# Fitting a nanobody to an S1 RNA-binding domain

This site asks a binder to handle oily and polar chemistry side by side. The target, an S1 RNA-binding domain-containing protein from Mycoplasmatota, presents strands that mix hydrophobic side chains with serines, flanked by charged residues. Covering the oily parts pushes water away, so any polar group buried along with them needs a new partner.

The structures and outcomes here are predictions from a structural model, plausible but never tested by experiment.

Target sequence: MKNGDIVTGKVKSINKNYFWVDLPNDYQGVVFIQEVSDYYIKNLSEMFVLGDEIKLKVLSVSHRNKKASLSFKAIRPKYLKIPFTYKINETKNGFENLFQHAKKEVEKWRK

Starting nanobody: EVQLVESGGGLVQAGGSLRLSCVASGITVENSHLAWYRQPPGNERDWVATILLESTGYADSVKGRFTVSRDNAKNTLYLQMNSLEPEDTATYYCWDFLNEIWGQGTLVTVSS

This is the structural model for those sequences.
Amino acid sequence: MKNGDIVTGKVKSINKNYFWVDLPNDYQGVVFIQEVSDYYIKNLSEMFVLGDEIKLKVLSVSHRNKKASLSFKAIRPKYLKIPFTYKINETKNGFENLFQHAKKEVEKWRK
Amino acid sequence: EVQLVESGGGLVQAGGSLRLSCVASGITVENSHLAWYRQPPGNERDWVATILLESTGYADSVKGRFTVSRDNAKNTLYLQMNSLEPEDTATYYCWDFLNEIWGQGTLVTVSS
């Protein structure tokens, strides 16, 4: 497991500002509320349930302590105020006129 | 060995500002999951702010008043505290989530 990997975590505990997941090979991961959404979240327990299996992006890892810092939002554009959609022209992911579409979406979300 | 050393605490009047520093060794703050916690007298440590890469988060009680940041060249984490209130009186700690290391703390006293 290294930075940038996509892993599946099983929700172990949910606190006010973060939640813990179990990861393979006895690793544990933490997801802080700012890595769940760029938008306001009233209550993490309304979004996540103990035992949920969630795909998450690895941001940082301590192999000595078998712990990782993870992101929920990093692979889910709907939770990002400034998604990377204005750069999609380089990826050719099937979005027609993606630069103009992303520009419109950014303007909608700025308010 | 990982070490975190806080500084910049002191006595300040309500409405004032203060900047705390946490100098790290044994880790690189640029890639670390770091936080500020505070312990008011006679109470438990409470989360204040967290930084990882470009992502920052704040407790509701400090949003808009406190800013966490880092200087990668100095390997230092900062907490800029503005519009201080007496309720902000506490010992402030730097914390490394993944290595589970606390700093020794720096005392902030906000007088009315």

Residues are numbered sequentially along each chain, without an antibody numbering scheme. Every edit is to the binder, and each design is built on and compared with the working design, the best so far.

## Design 1: T50M

The binder's T50, in CDR2, rests against the target's F32. With T50M installed, predicted binding is about the same. Methionine keeps that contact and reaches the target's Q34, but the extra reach apparently adds little, and threonine stays.

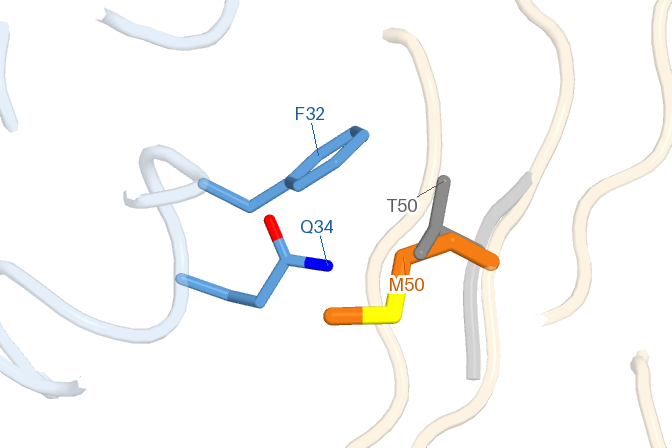
T50M beside the target's F32 and Q34, with the old side chain gray, the new one orange and target residues blue. The close-ups each come from a single predicted structure, whose polar contacts are dashed; a bond that most other predictions lack is treated as absent in the text.

## Design 2: L52F

L52, also in CDR2, leans on the target's L59. The model gives L52F impaired binding and cannot place the nanobody reliably. A rigid ring may fit this spot less easily than leucine does.

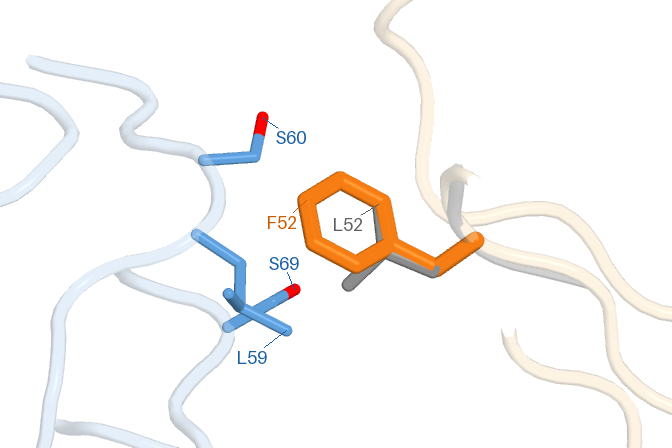
L52F overlaid on the earlier pose, near the target's L59, S60 and S69.

## Design 3: H33F, T50I, F97Y, E100R

The binder's H33 (CDR1), T50 and F97 (CDR3) all touch the target's F32. H33 also hydrogen-bonds to target S69, and E100 (CDR3) forms a salt bridge with target K67. Together, H33F, T50I, F97Y and E100R are predicted to weaken binding, and the pose becomes uncertain. Phenylalanine cannot make histidine's hydrogen bond, and arginine would repel lysine, but no edit can be singled out.

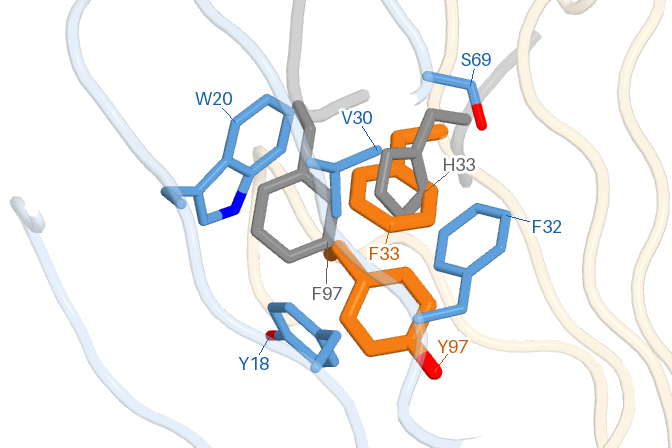
H33F and F97Y with the target's Y18, W20, V30, F32 and S69.

## Design 4: G57V, L98V

G57 in CDR2 grazes the target's Q34. L98 in CDR3 lies across target S60, V61, S62, K67 and A68, its backbone bonded to N65. The predicted verdict on G57V with L98V is a poorer binder, with no dependable pose. Valine may be too short to cover leucine's patch, though replacing glycine could also matter.

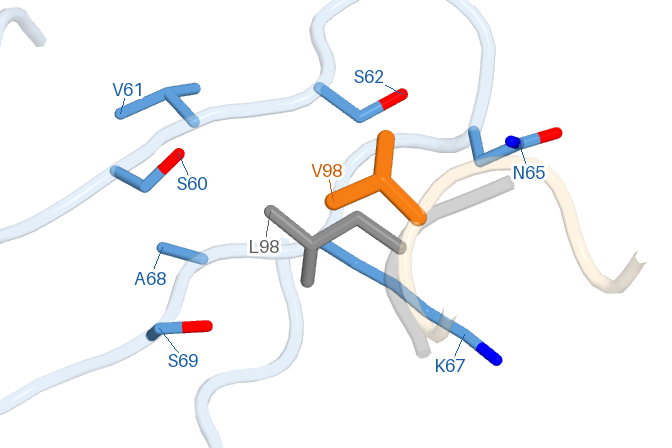
L98V overlaid on the earlier pose, with the target's S60–S62, N65 and K67–S69.

## Design 5: T56G, N99H

T56 in CDR2 brushes the target's Q34, and N99 in CDR3 brushes its S62 and N65. With T56G and N99H installed, binding is expected to be worse. The model settles on no clear placement, and such light contacts do not explain why.

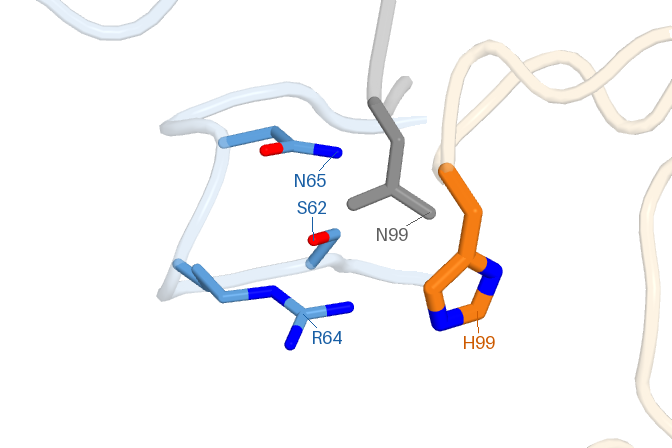
N99H near the target's S62, R64 and N65.

## Design 6: L98Y

L98 covers the target's S60–S62, K67 and A68, but its side chain cannot hydrogen-bond. The model gives L98Y greatly improved binding.

Tyrosine still lies against target S62, K67 and A68, and adds hydrogen bonds to the side chains and backbones of S60 and S69. Its ring probably preserves the cover that leucine gave, while its hydroxyl satisfies polar groups at the interface. This becomes the working design.

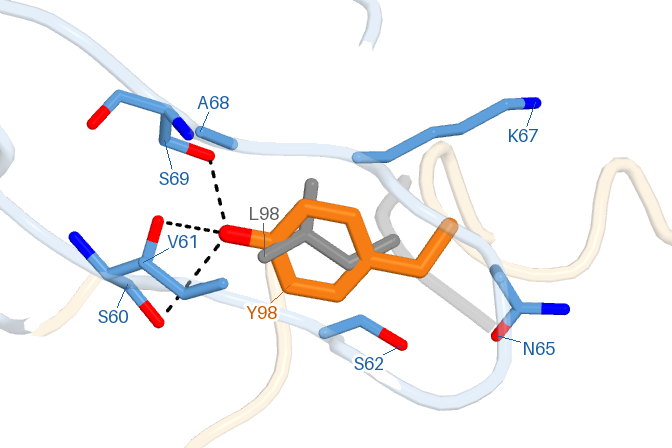
L98Y among the target's S60–S62, N65 and K67–S69.

## Design 7: L52Y, F97Y, Y98T, N99K

In the working design, L52 touches the target's L59, S60 and S69, and F97 touches its W20 and F32. Y98 bonds to the target serines, and N99 to N65. Combining L52Y, F97Y, Y98T and N99K sharply reduces predicted binding and leaves the placement unresolved. Threonine has a hydroxyl but lacks tyrosine's reach, one plausible cause among several.

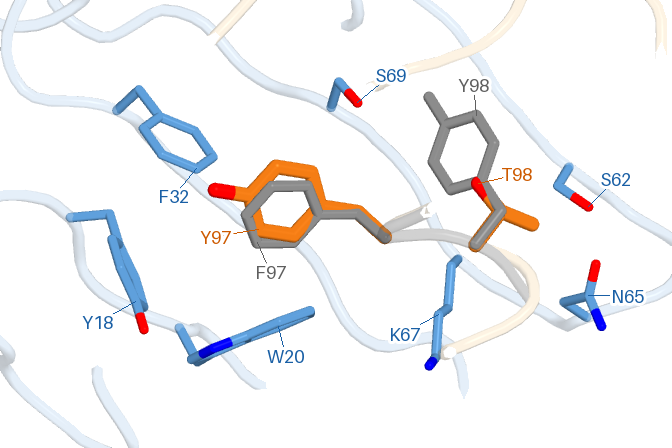
Y98T and F97Y overlaid on the earlier pose, with the target's Y18, W20, F32, S62, N65, K67 and S69.

## Design 8: E54R

E54 in CDR2 has no lasting contact with the target. The predicted verdict on E54R is a weaker binder. Arginine finds no partner either, but neighbors rearrange: L52 trades target L59 for F32 and E35, H33 gains a bond to target S60, and Y98 loses one to S69. The effect seems indirect, perhaps through loop shape or overall charge.

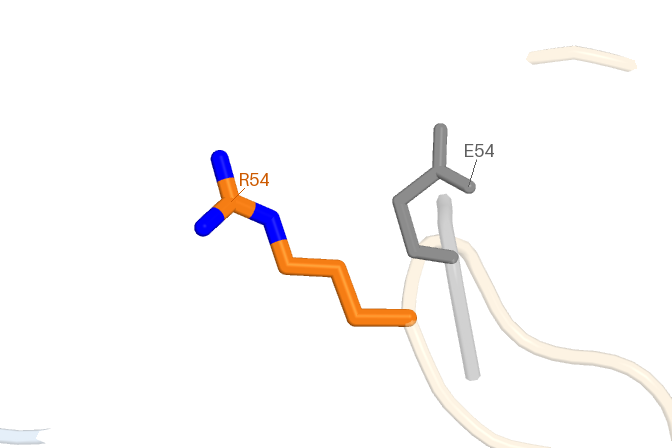
E54R, with no target residue close enough to be drawn.

## Design 9: Y98E

Y98 spans the target's S62, K67 and A68 and bonds to S60 and S69. With Y98E installed, predicted binding is far worse, and no trustworthy pose emerges. Target K67 might look like a partner for glutamate, but the acid lacks the ring's surface and is probably costly to pull out of water.

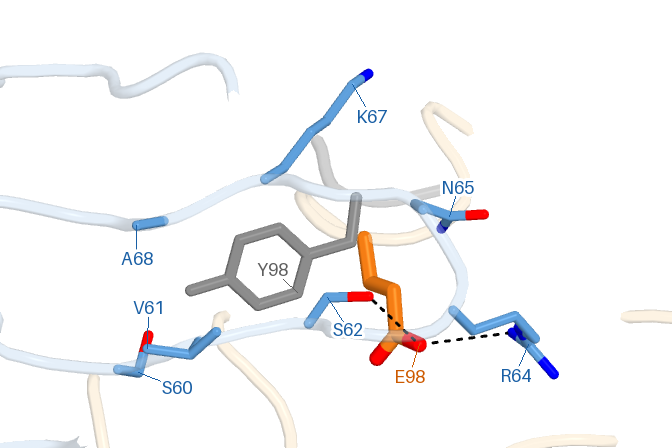
Y98E with the target's S60–S62, R64, N65, K67 and A68.

## Design 10: S55G, T56P

S55 in CDR2 hydrogen-bonds to the target's E35, while T56 skims Q34. The model gives S55G with T56P severely impaired binding.

Glycine loses the E35 bond, and proline still only skims Q34. L52 leaves target L59 and Y98 loses a bond to S69, which new contacts from H33 and E54 do not appear to offset. Both the missing hydroxyl and an altered backbone could be responsible.

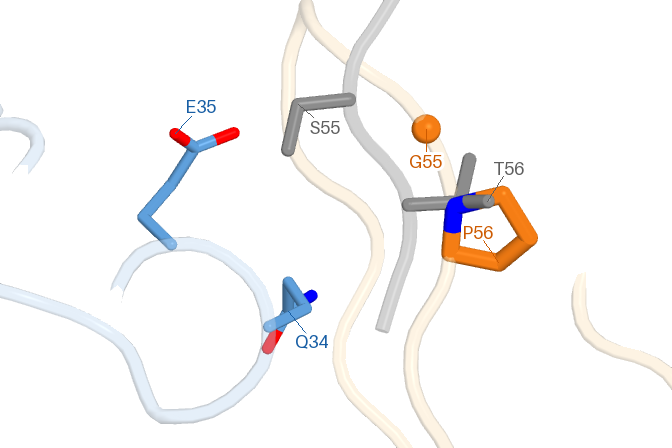
S55G and T56P beside the target's Q34 and E35.

## Design 11: N31H, G57S, F97V, Y98G

N31 in CDR1 now sits lightly against the target's S60, and G57 against Q34. F97 and Y98 lie on the target's strands. Together, N31H, G57S, F97V and Y98G are predicted to cut binding heavily, leaving the pose in doubt. Stripping both rings from CDR3 is the likeliest cause, though it is not tested separately.

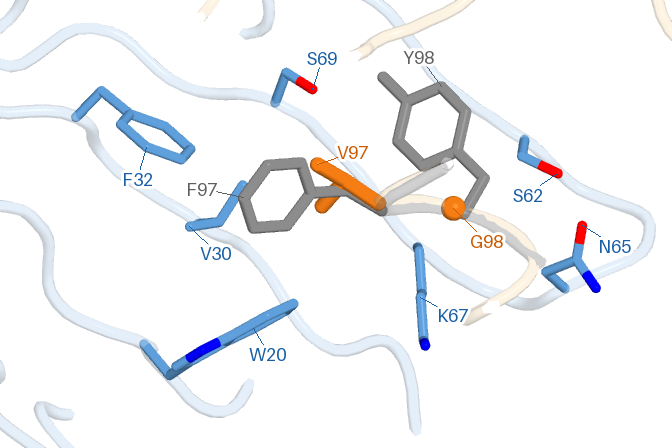
Y98G and F97V overlaid on the earlier pose, with the target's W20, V30, F32, S62, N65, K67 and S69.

## Design 12: G57N

G57 has no side chain and only just meets the target's Q34. The predicted verdict on G57N is a much poorer binder.

Asparagine and the binder's framework residue W47 both settle against Q34. However, S55 loses its bond to target E35, H33 leaves F32, and Y98 loses its bond to the S60 backbone. Making room here seems to disturb more valuable contacts.

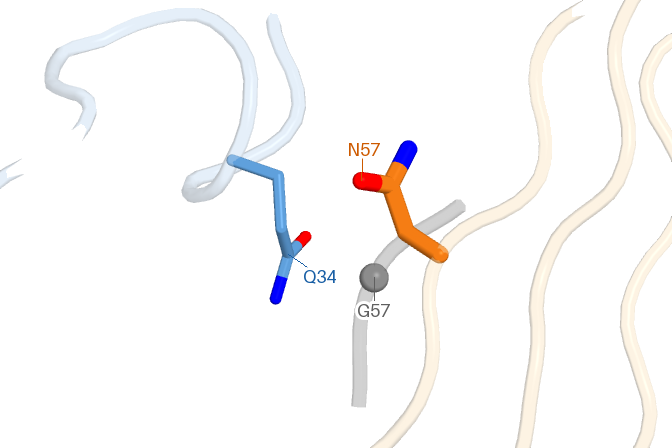
G57N next to the target's Q34.

## Design 13: Y98D

Y98 reaches the target's S60 and S69 with its ring against S62, K67 and A68. With Y98D installed, binding is expected to be far weaker, and the model finds no reliable arrangement. Aspartate is even shorter than glutamate and probably shares its problem: charge where an uncharged ring fits.

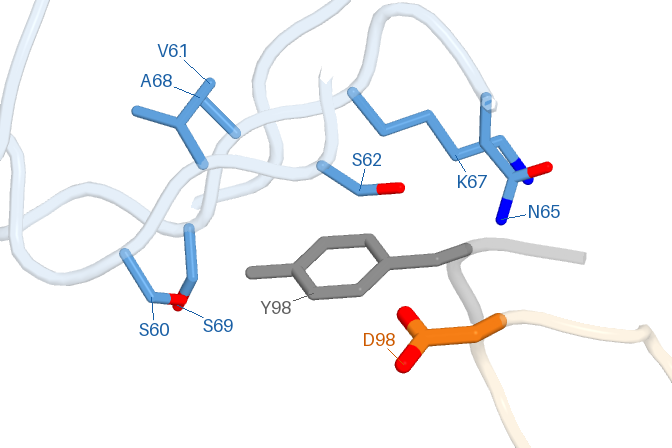
Y98D among the target's S60–S62, N65 and K67–S69.

## Design 14: L52I, N99D

L52 touches the target's L59, S60 and S69, and N99 hydrogen-bonds to its N65. The model gives L52I with N99D improved binding.

Isoleucine holds on to L59 and S69, although H33 no longer rests against S69. Aspartate keeps the N65 bond and adds a salt bridge to target R64. That charge pair is an appealing explanation, but neither edit is tested alone. Both join the working design.

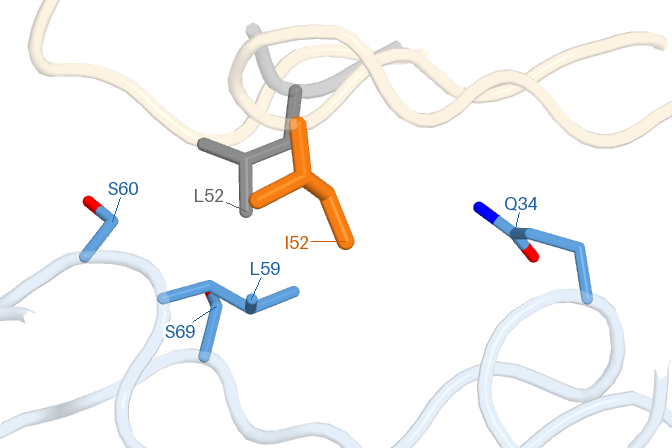
L52I with the target's Q34, L59, S60 and S69.

## Design 15: G57M

G57 still makes only glancing contact with the target's Q34. G57M is predicted to impair binding.

Methionine lies along Q34 and E35, and the nanobody shifts. F97 gains contact with target W20 and V30, and Y98 with S60, but W47 and T50 leave F32, and W47 also leaves N17. Uncovering F32 may cost more than the new contacts return, so glycine stays.

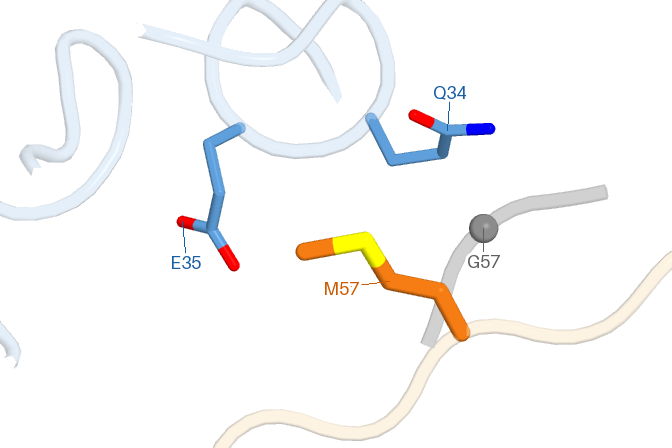
G57M beside the target's Q34 and E35.

## Design 16: N31D, I52L, Y98M, D99E

N31 has no steady partner here, I52 touches the target's L59 and S69, Y98 bonds to the serines, and D99 engages R64 and N65. The predicted verdict on N31D, I52L, Y98M and D99E is a far weaker binder.

D31 grazes target S60, and L52 touches L59 and S60. Glutamate keeps the R64 salt bridge but drops its N65 bond. Methionine covers much of tyrosine's patch without its serine bonds, suggesting that bulk alone is insufficient, though the other edits cloud the comparison.

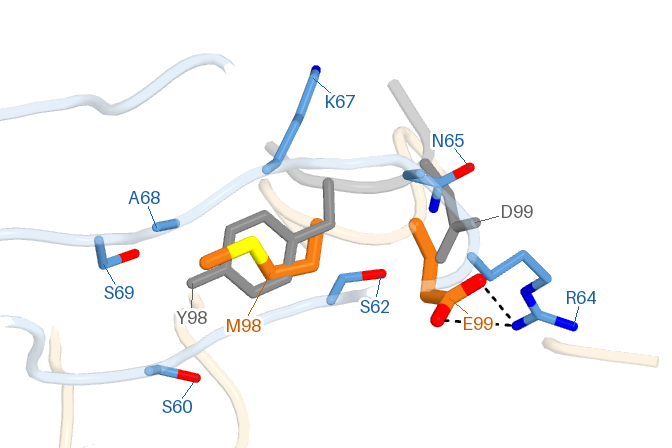
Y98M and D99E with the target's S60, S62, R64, N65 and K67–S69.

## Design 17: S32Y, L53V

The binder's S32, in CDR1, makes no lasting contact, and L53 in CDR2 rests on the target's L59. With S32Y and L53V installed, predicted binding is essentially unchanged.

Tyrosine hydrogen-bonds to target R64, N31's backbone bonds to S60, and F97 gains W20 and V30. The shorter valine only brushes L59 and S60, so gains and losses may cancel. The working design stays as it is.

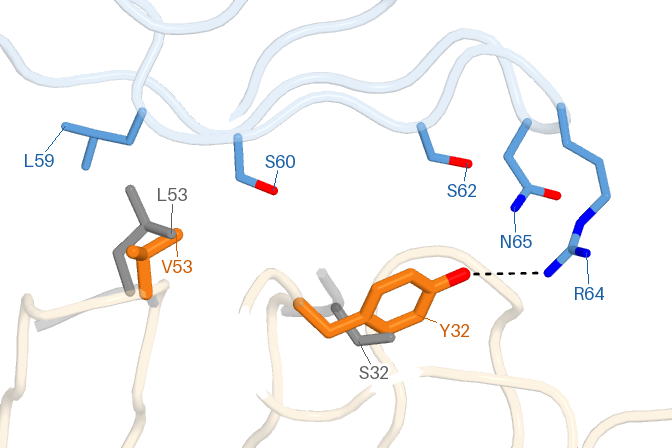
S32Y and L53V near the target's L59, S60, S62, R64 and N65.

## Design 18: S32Y, L53V, T56Y, G57M

The binder's S32 has no steady partner, L53 touches target L59, and T56 and G57 graze Q34. The model gives S32Y, L53V, T56Y and G57M together improved binding, and all are kept.

The contact gains of design 17 return, and the nanobody shifts, with W47 and T50 again leaving target F32. This time M57 covers F32 as well as Q34 and E35, which may explain why methionine is now tolerated. Y56 has no stable target contact. It might shape the loop, but the credit belongs to the combination.

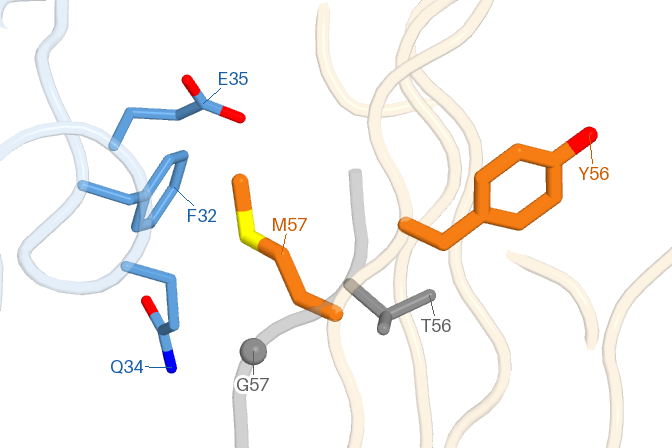
G57M and T56Y with the target's F32, Q34 and E35.

## What this target wants

Design 18 is the best overall, with a confidently modelled interface and far better predicted binding than the start. It carries S32Y, L52I, L53V, T56Y, G57M, L98Y and N99D.

Final sequence: EVQLVESGGGLVQAGGSLRLSCVASGITVENYHLAWYRQPPGNERDWVATIIVESYMYADSVKGRFTVSRDNAKNTLYLQMNSLEPEDTATYYCWDFYDEIWGQGTLVTVSS

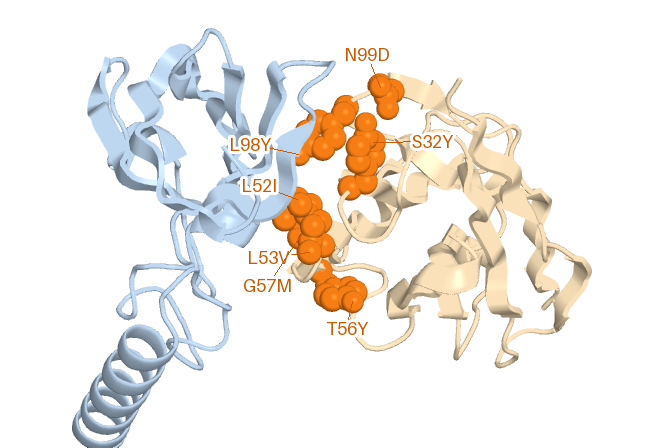
The final complex, with the target pale blue, the binder pale orange and side chains that differ from the start as orange spheres.

Above all, the predictions favor tyrosine at binder position 98, where it combines broad contact with hydrogen bonds to the target's S60 and S69. Acids suit the neighboring positions, with D99 facing target R64 and E100 facing K67.

The favored design covers the target's hydrophobic residues with F97 on W20 and V30, an aliphatic I52 on L59, and H33 and M57 on F32. Polar partners complete the interface: H33 for target S69, S55 for E35, Y32 for R64 and the N31 backbone for S60.

The predictions argue against acids at binder position 98, phenylalanine at 52 and arginine at 54. Other replacements for Y98, and the loss of S55, also fare poorly, though only in combinations. Position 57 depends on context: asparagine and methionine each lose alone, and methionine is favored only alongside other edits, in a pose where it keeps the target's F32 covered.